Student: The target is a tail terminator protein, with this sequence: MEAPITFPDVERLIIDNLKFRSEFAGVEIDNRPAADFDGKRKAVLVSRTGGAWVDDLHLDQPLVELEVYGPDKTAAHALSLLVRTALLQLRGTVYGSAVVHDVVETEAVRWFPDFNRPGANRYRTTVWLALRPVS

The starting binder is an antibody Fv: VH: EVQLVESGGGVVQPGRSLRLSCAASGFTFSDYTMHWVRQAPGRGLEWVAVIFSLGNLAHYVDSVKGRFTISRDNSKNTLYLQMNSLRAEDTAVYFCASELSSKSDALEYWGQGTLVTVSS VL: DIQMTQSPSSLSASVGDRVTITCRASQSVYSKLNWYQQKPGKAPNLLIFAASRLQSGVPSRFSGSGSGTEFTLTISSLQPEDFAAYYCLQSLDSPYTFGQGTRLEIK

In silico complex, binder last:
């Protein structure tokens, strides 16, 4: 009996894509905010917010939100544009048991105040990914 | 149950090569980041290398760059460390470790280690 | 490289004592700090991740605190099985770096 087909954690996939890149040195990258996070430092939070796993097509289509923070608005914006570039570079890459078939920007980088963290500098972008198993 | 089992350690002369293996079970090996960590006898822990699931990208501590190569064979659920041009200071117990969960890059599971002794 | 400095290097204590071990980073690692326990002849075990979060199966007498450059591991009431070496690890940037370790011995 063969093991069921599974897809890798898309949040980890994206974190691994950003981690250790020279442009993200010293940037906090995670799928969960630190306990003391006030939104006033360079950070990228990665969250799967939706999308469907389509078993009949052997396809996962996660919708992923990227929240990008900085010590000021200019820094947060600049970091968000670097994140956008890195996300688009995922097309055609292999991550574990999956191929990233496509990456589609569904919300462009936009200023999006964090009502839960007064004075934080946040930009947000949303992408859809299409993941298929490696043959 | 997650298991990591290292093998391939031994006694070798300086300048020689050795390949370590780490057999993995109990998880989808190909989807997770894997590490090598070493510990010289009576000394502390030293991180050696990482291999990501993304394109099998790898990073190394400076002291082993150009001499050691981390790799993985996902069809065999096995992590490797090819150690070339071995030096006396490479003498250590070598552990493999994994980042299996969304625990902020923590090394959650460890093997029991394999001893490498480099001496003339 | 981010350097991690632990203090003390060794510590003697009695069962029931409260023990505190400190780890200082050469630059901010935010909350990307993990604590490990290693008993003689064994592999390390993860105790604390993300500076303060307790790993599953670890007794609640262990706790972690701190962020940025200064972190502490606390054992609230020392048990016989807690006599071991303890290491912090920063996982913000490559290369990952451990503190030099703290040896906790029975008094």

What is the site like?

Tutor: It spans helices, strands and loops, mixing charged residues such as D16, K19 and D30 with the aromatics F20 and Y95. Target residues go unprefixed, while H: and L: mark the binder's heavy and light chains, each numbered sequentially rather than by an antibody scheme. Every structure, and every verdict on whether binding rises, falls or holds, is computed rather than measured.

Student: In CDR-L1, L:S31 grazes E28, A34 and D36, while L:K32 forms a salt bridge with D30 and a hydrogen bond to the I29 backbone. Does L:S31Y/L:K32N bind less or more avidly than the start?

Tutor: Far less avidly, by prediction. Neither new residue keeps a steady contact, and the binder sits differently. Losing the positive charge opposite D30 is a plausible cause, though the bulky tyrosine may contribute.

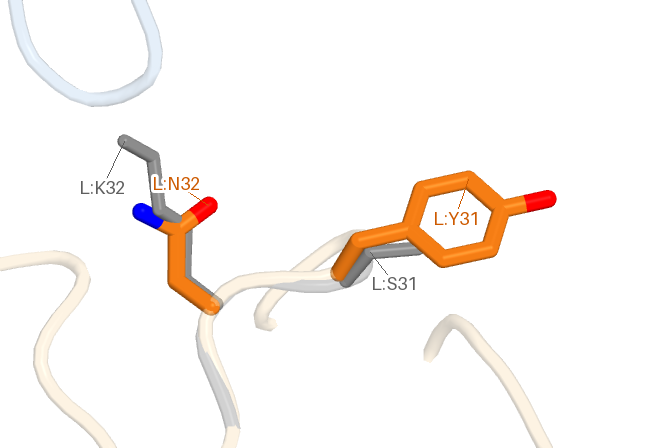
L:S31Y/L:K32N is shown with the old binder laid onto the new pose, old side chains gray and new ones orange, while target residues, blue in other close-ups, are too distant to draw. Here and below, any dashes link polar atoms that lie close in one sampled model; the text follows the consensus of the predictions, so the two can differ.

Student: H:S102 in CDR-H3 brushes N31, and L:L92 in CDR-L3 skims F20, G26, V27 and E28. Does H:S102N/L:L92T strengthen the hold?

Tutor: No, predicted binding gets much weaker. The asparagine hydrogen-bonds to N31 and, through its backbone, R32, but the threonine only grazes F20. Bonds from H:T33 to D16 and L:D93 to G26 disappear, which may outweigh the gains.

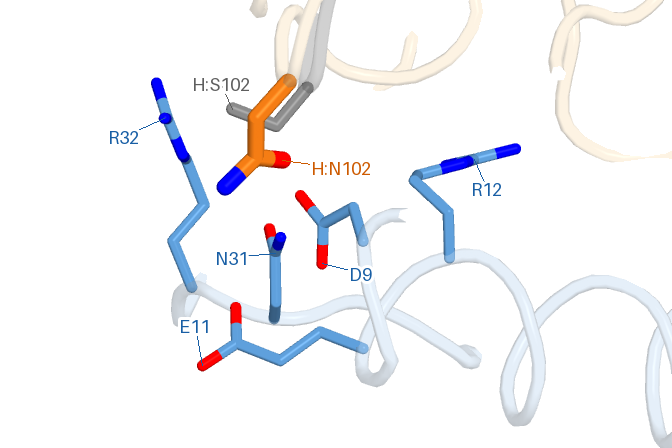
H:S102N is shown with target residues R12, N31 and R32.

Student: Near the loosely engaged L:L92, L:S94 rests against F20. Does L:L92Y/L:S94R make the binder stickier?

Tutor: No, it is modelled as about equally sticky, so the start remains the current lead. The pose changes, with tyrosine against A25 and G26, its backbone bonded to G26, and arginine bonded to the K19 backbone. This looks like an exchange of comparable arrangements.

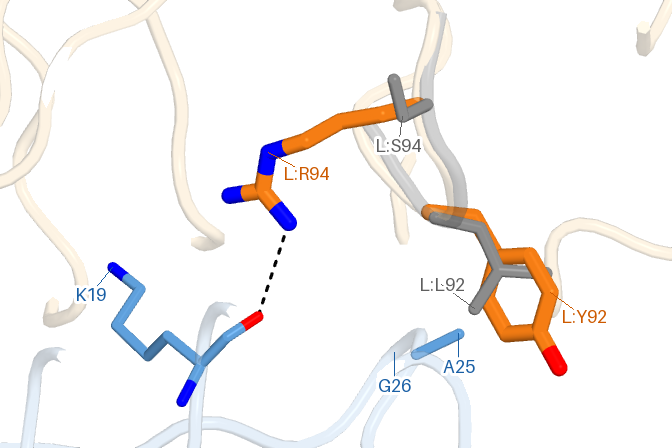
L:L92Y/L:S94R is shown near target K19, A25 and G26, with the old binder laid onto the new pose.

Student: H:F52 in CDR-H2 lies against D16 and F20. L:Y96 in CDR-L3 contacts F20 and hydrogen-bonds to K19. After H:F52D/L:Y96H, is binding more or less avid?

Tutor: Less avid, the prediction suggests. The aspartate still touches F20, but the histidine has no stable partner, and H:D31 loses P8 and S97. Removing two large rings and putting an acid near D16 could both hurt.

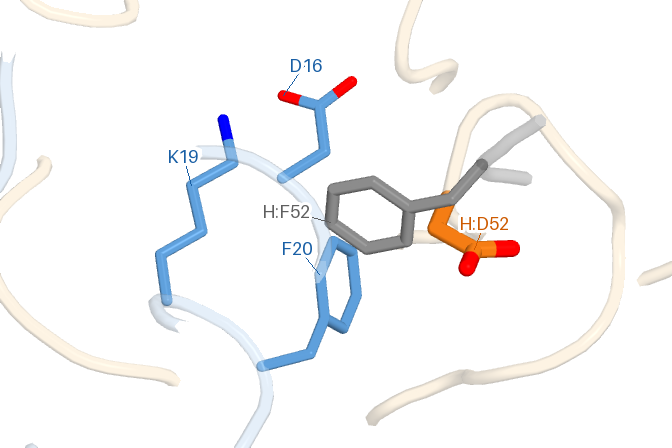
H:F52D is shown with target D16, K19 and F20.

Student: H:L54 in CDR-H2 nestles against N17, L90 and Y95, and L:S91 in CDR-L3 just reaches K19. Is H:L54I/L:S91T harmful or helpful?

Tutor: Helpful, by prediction, and it becomes the current lead. The isoleucine contacts D16, N17 and Y95, while the threonine's backbone hydrogen-bonds to K19. These beta-branched residues may steady their loops, but neither replacement can be credited alone.

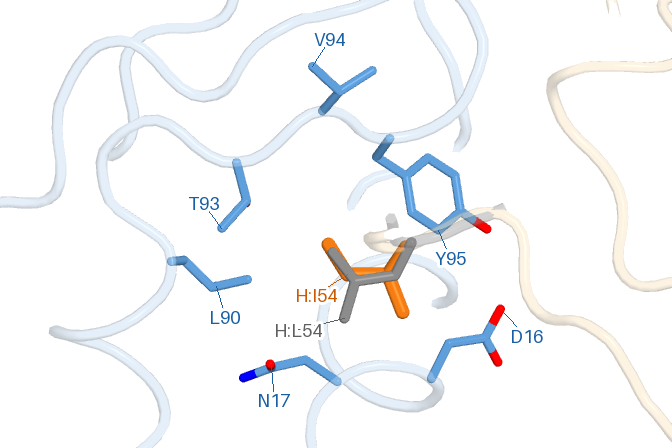
H:L54I is shown with target D16, N17, L90 and Y95.

Student: In the current lead, H:S101 of CDR-H3 has no consistent target contact. Is H:S101Y an upgrade?

Tutor: No, a predicted downgrade. The tyrosine reaches D9, but L:K32 now sits near the similarly charged K19. That repulsion, or crowding by the ring, might cost more than the contact returns.

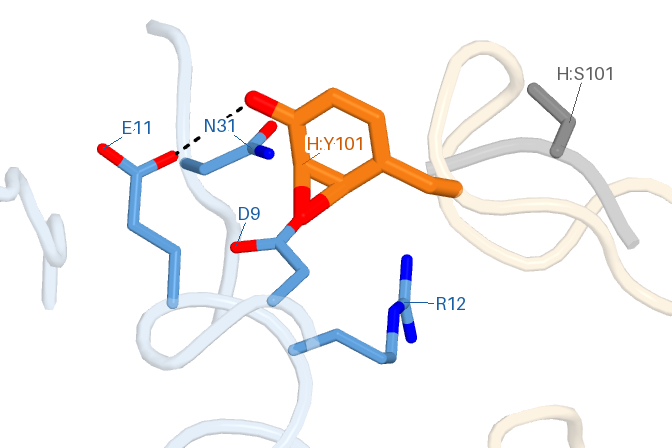
H:S101Y is shown with target D9, E11, R12 and N31.

Student: H:I54 touches D16, N17 and Y95, and H:S101 remains unengaged. Does H:I54L/H:S101Y bind less or more avidly than the current lead?

Tutor: Less avidly, as modelled. The leucine adds L90 to those contacts, and the tyrosine lies against D9 and R12. Since the tyrosine also loses on its own, it is the likelier culprit.

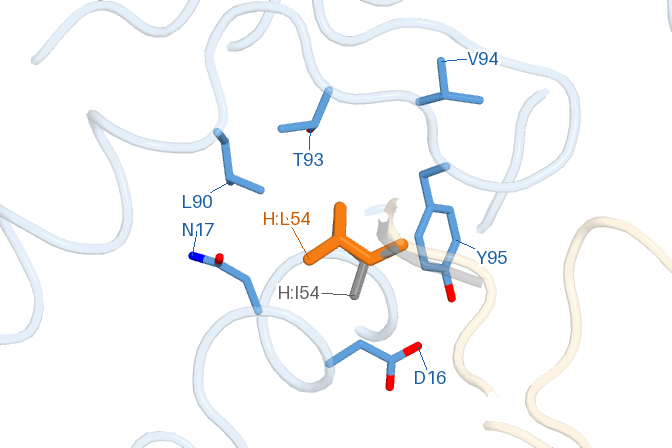
H:I54L is shown with target D16, N17, L90 and Y95.

Student: H:T33 in CDR-H1 hydrogen-bonds to D16, and L:D93 in CDR-L3 to the G26 backbone. Does H:T33S/L:D93S strengthen the grip?

Tutor: No, binding is expected to weaken. H:S33 keeps the D16 bond, but L:S93 lets go of the target. H:V50 also leaves F20, and H:E99 approaches the like-charged D16. The lost G26 bond is therefore one of several possible causes.

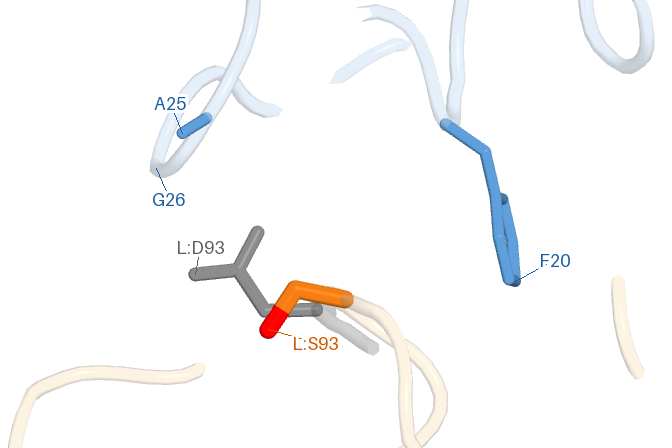
L:D93S is shown with target F20, A25 and G26.

Student: L:Y30 in CDR-L1 leans on E28 and R41. Does L:Y30G make the binder stickier?

Tutor: Yes, stickier in the prediction, and this step gives the new current lead. Glycine hardly reaches those residues, and L:S67 loses its bond to D36. However, the L:S31 backbone now hydrogen-bonds to E28, and H:S104 to D30. Removing the ring probably lets the loops settle against that strand.

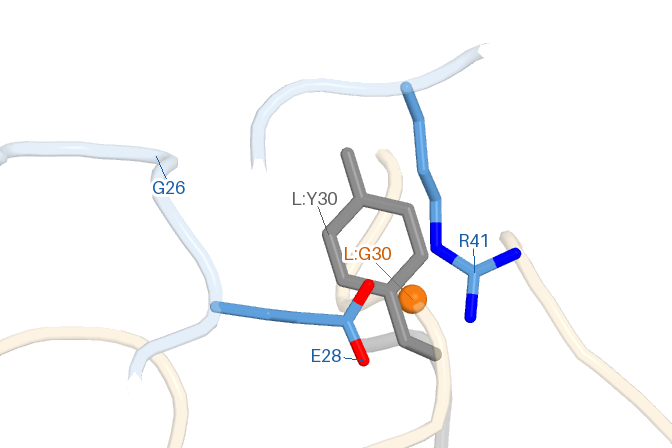
L:Y30G is shown with target G26, E28 and R41.

Student: Framework residue L:F49 brushes R32. L:R53 in CDR-L2 presses against R32 despite their shared charge, and hydrogen-bonds to the P33 backbone. After L:F49L/L:R53Q, is binding more or less avid?

Tutor: Apparently neither; computed binding looks unchanged, and the pair is not kept. The leucine makes no lasting contact, and the glutamine only grazes R32. Relief from repulsion may cancel the lost packing and bond.

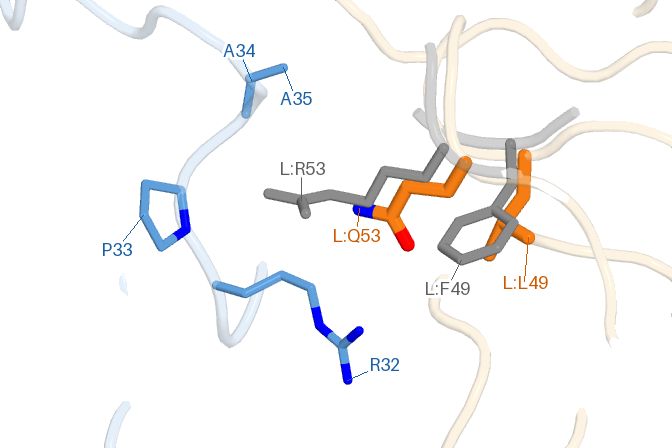
L:F49L/L:R53Q is shown with target R32, P33, A34 and A35.

Student: Is L:R53L alone, replacing that same arginine beside R32 and P33, harmful or helpful?

Tutor: Neither, by prediction, so the arginine stays. Leucine preserves the R32 packing without the repulsion or the P33 bond. This position seems to tolerate quite different chemistries.

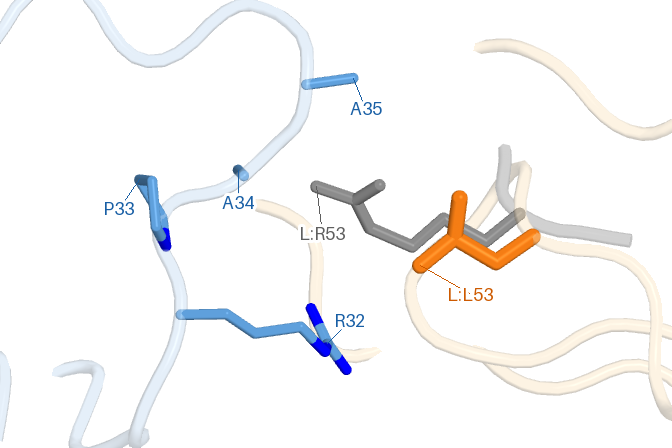
L:R53L is shown with target R32, P33, A34 and A35.

Student: H:I54 now rests on Y95, and L:G30 skims E28 and R41. Is H:I54R/L:G30S an upgrade?

Tutor: No, a large predicted downgrade. The arginine hydrogen-bonds to N17 and touches Y95, while the serine meets E28 and bonds to R41. Elsewhere, H:E99 loses its salt bridge with R12, and H:D31 leaves P8. A long, charged side chain may suit the partly hydrophobic Y95 patch poorly, though losing the glycine could matter too.

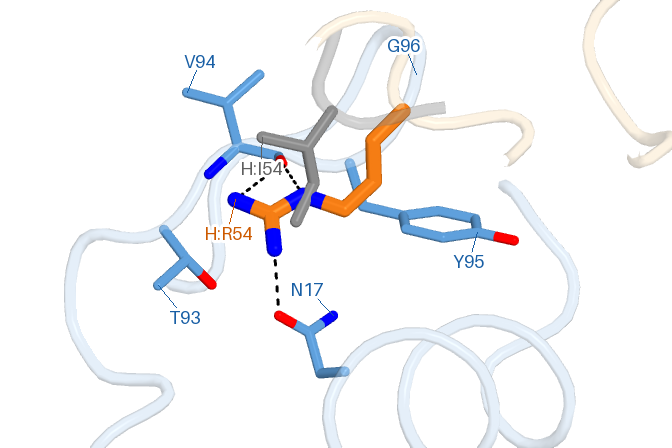
H:I54R is shown with target N17, V94 and Y95.

Student: L:L92 now sits against G26 and E28. Does L:L92F bind less or more avidly than the current lead?

Tutor: Less avidly, in the model. The ring adds V27 to those contacts, but neighbouring L:D93 loses its bond to the G26 backbone. The extra bulk may disturb the loop's fit.

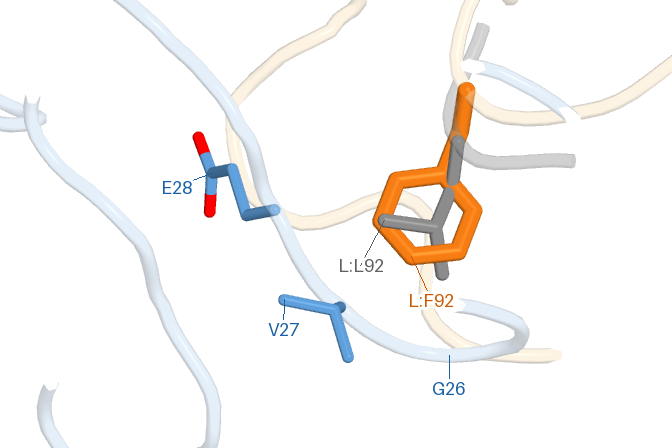
L:L92F is shown with target G26, V27 and E28.

Student: H:H59 in CDR-H2 touches F20, and L:S31 hydrogen-bonds to E28 through backbone and side chain. Does H:H59L/L:S31H strengthen the hold?

Tutor: No, predicted binding stays roughly where it is, and the current lead stands. The leucine retains F20. The histidine keeps the backbone bond, touches A34 and bonds to D36 and R41. Although H:L57 gains F20, L:S94 and L:Y96 lose it, so the changes may balance.

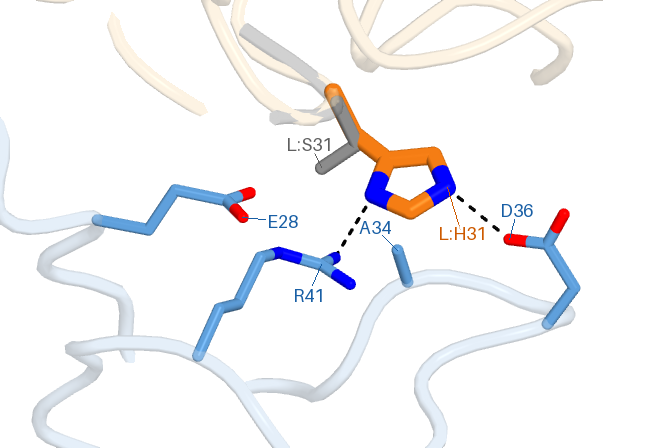
L:S31H is shown with target E28, A34, D36 and R41.

Student: With H:I54 against Y95 and L:S94 against F20, does H:I54L/L:S94F make the binder stickier?

Tutor: Yes, it is computed to be stickier and becomes the current lead. The leucine contacts N17 and Y95, and the phenylalanine lies against K19. H:L57 also gains F20, and H:H59 bonds to the F20 backbone. A ring may suit the lysine's hydrocarbon stem, but this step does not separate the two replacements.

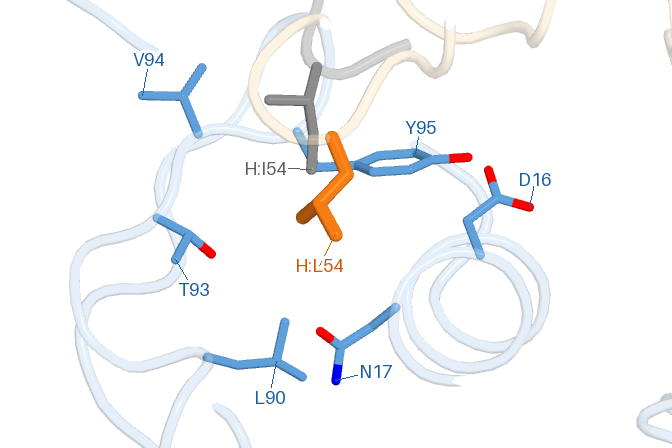
H:I54L is shown with target N17, L90 and Y95.

Student: In this background, L:L92 touches G26 and E28, and its backbone hydrogen-bonds to K19. After L:L92F, is binding more or less avid?

Tutor: Less avid, the prediction suggests. The ring again adds V27, but its backbone lacks the K19 bond, even as L:Y96 gains one to K19 and L:S67 to D36. In both backgrounds phenylalanine costs a local hydrogen bond, suggesting a poor fit in this pose. The tolerated tyrosine comes with a second replacement and a different pose.

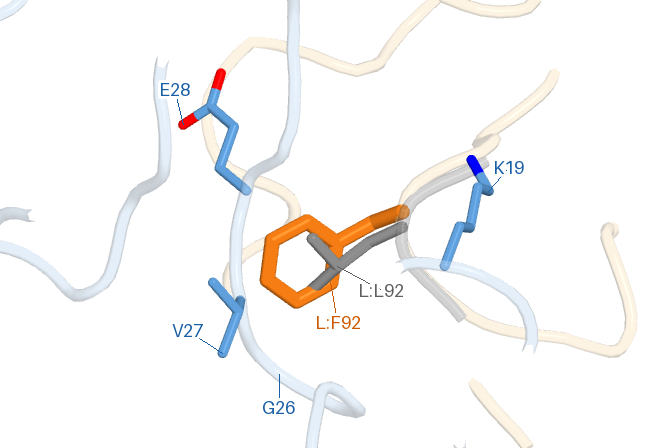
L:L92F is shown with target K19, G26, V27 and E28.

Student: Which design is best overall?

Tutor: The one carrying L:Y30G/L:S91T/L:S94F, with H:L54 restored. It is predicted to bind far better than the start, with a confidently modelled interface. Its sequence is: VH: EVQLVESGGGVVQPGRSLRLSCAASGFTFSDYTMHWVRQAPGRGLEWVAVIFSLGNLAHYVDSVKGRFTISRDNSKNTLYLQMNSLRAEDTAVYFCASELSSKSDALEYWGQGTLVTVSS VL: DIQMTQSPSSLSASVGDRVTITCRASQSVGSKLNWYQQKPGKAPNLLIFAASRLQSGVPSRFSGSGSGTEFTLTISSLQPEDFAAYYCLQTLDFPYTFGQGTRLEIK

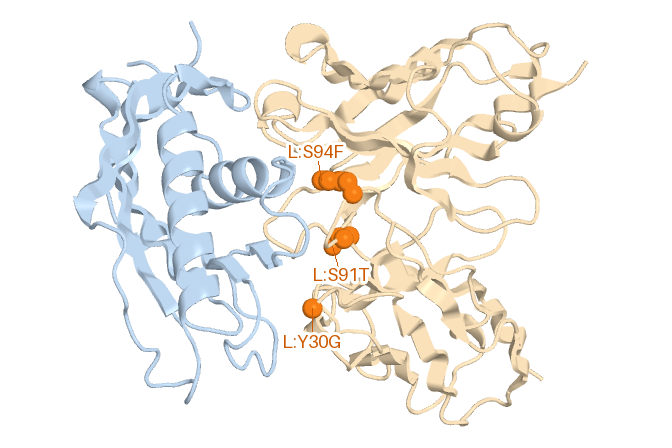
The whole final complex is shown with the target pale blue, the binder pale orange and side chains that differ from the start as orange spheres.

Student: What does this target want from a binder?

Tutor: The predictions favor hydrophobic cover around F20 and Y95, from H:F52, H:L57 and leucine or isoleucine at H:54. They favor surrounding K19 with the acid H:D105, the rings L:F94 and L:Y96, and backbone bonds from L:T91 and L:L92. Along G26 to D30, they favor glycine at L:30, a hydrogen bond from L:D93, and the positive L:K32 opposite D30. L:53 is permissive.

They disfavor tyrosine at H:101 and phenylalanine at L:92. With less certainty, because the replacements come in pairs, they also warn against aspartate at H:52, arginine at H:54, and giving up L:K32, L:D93 or L:Y96. Added contacts often fail to improve predicted binding when existing hydrogen bonds or salt bridges are lost in exchange.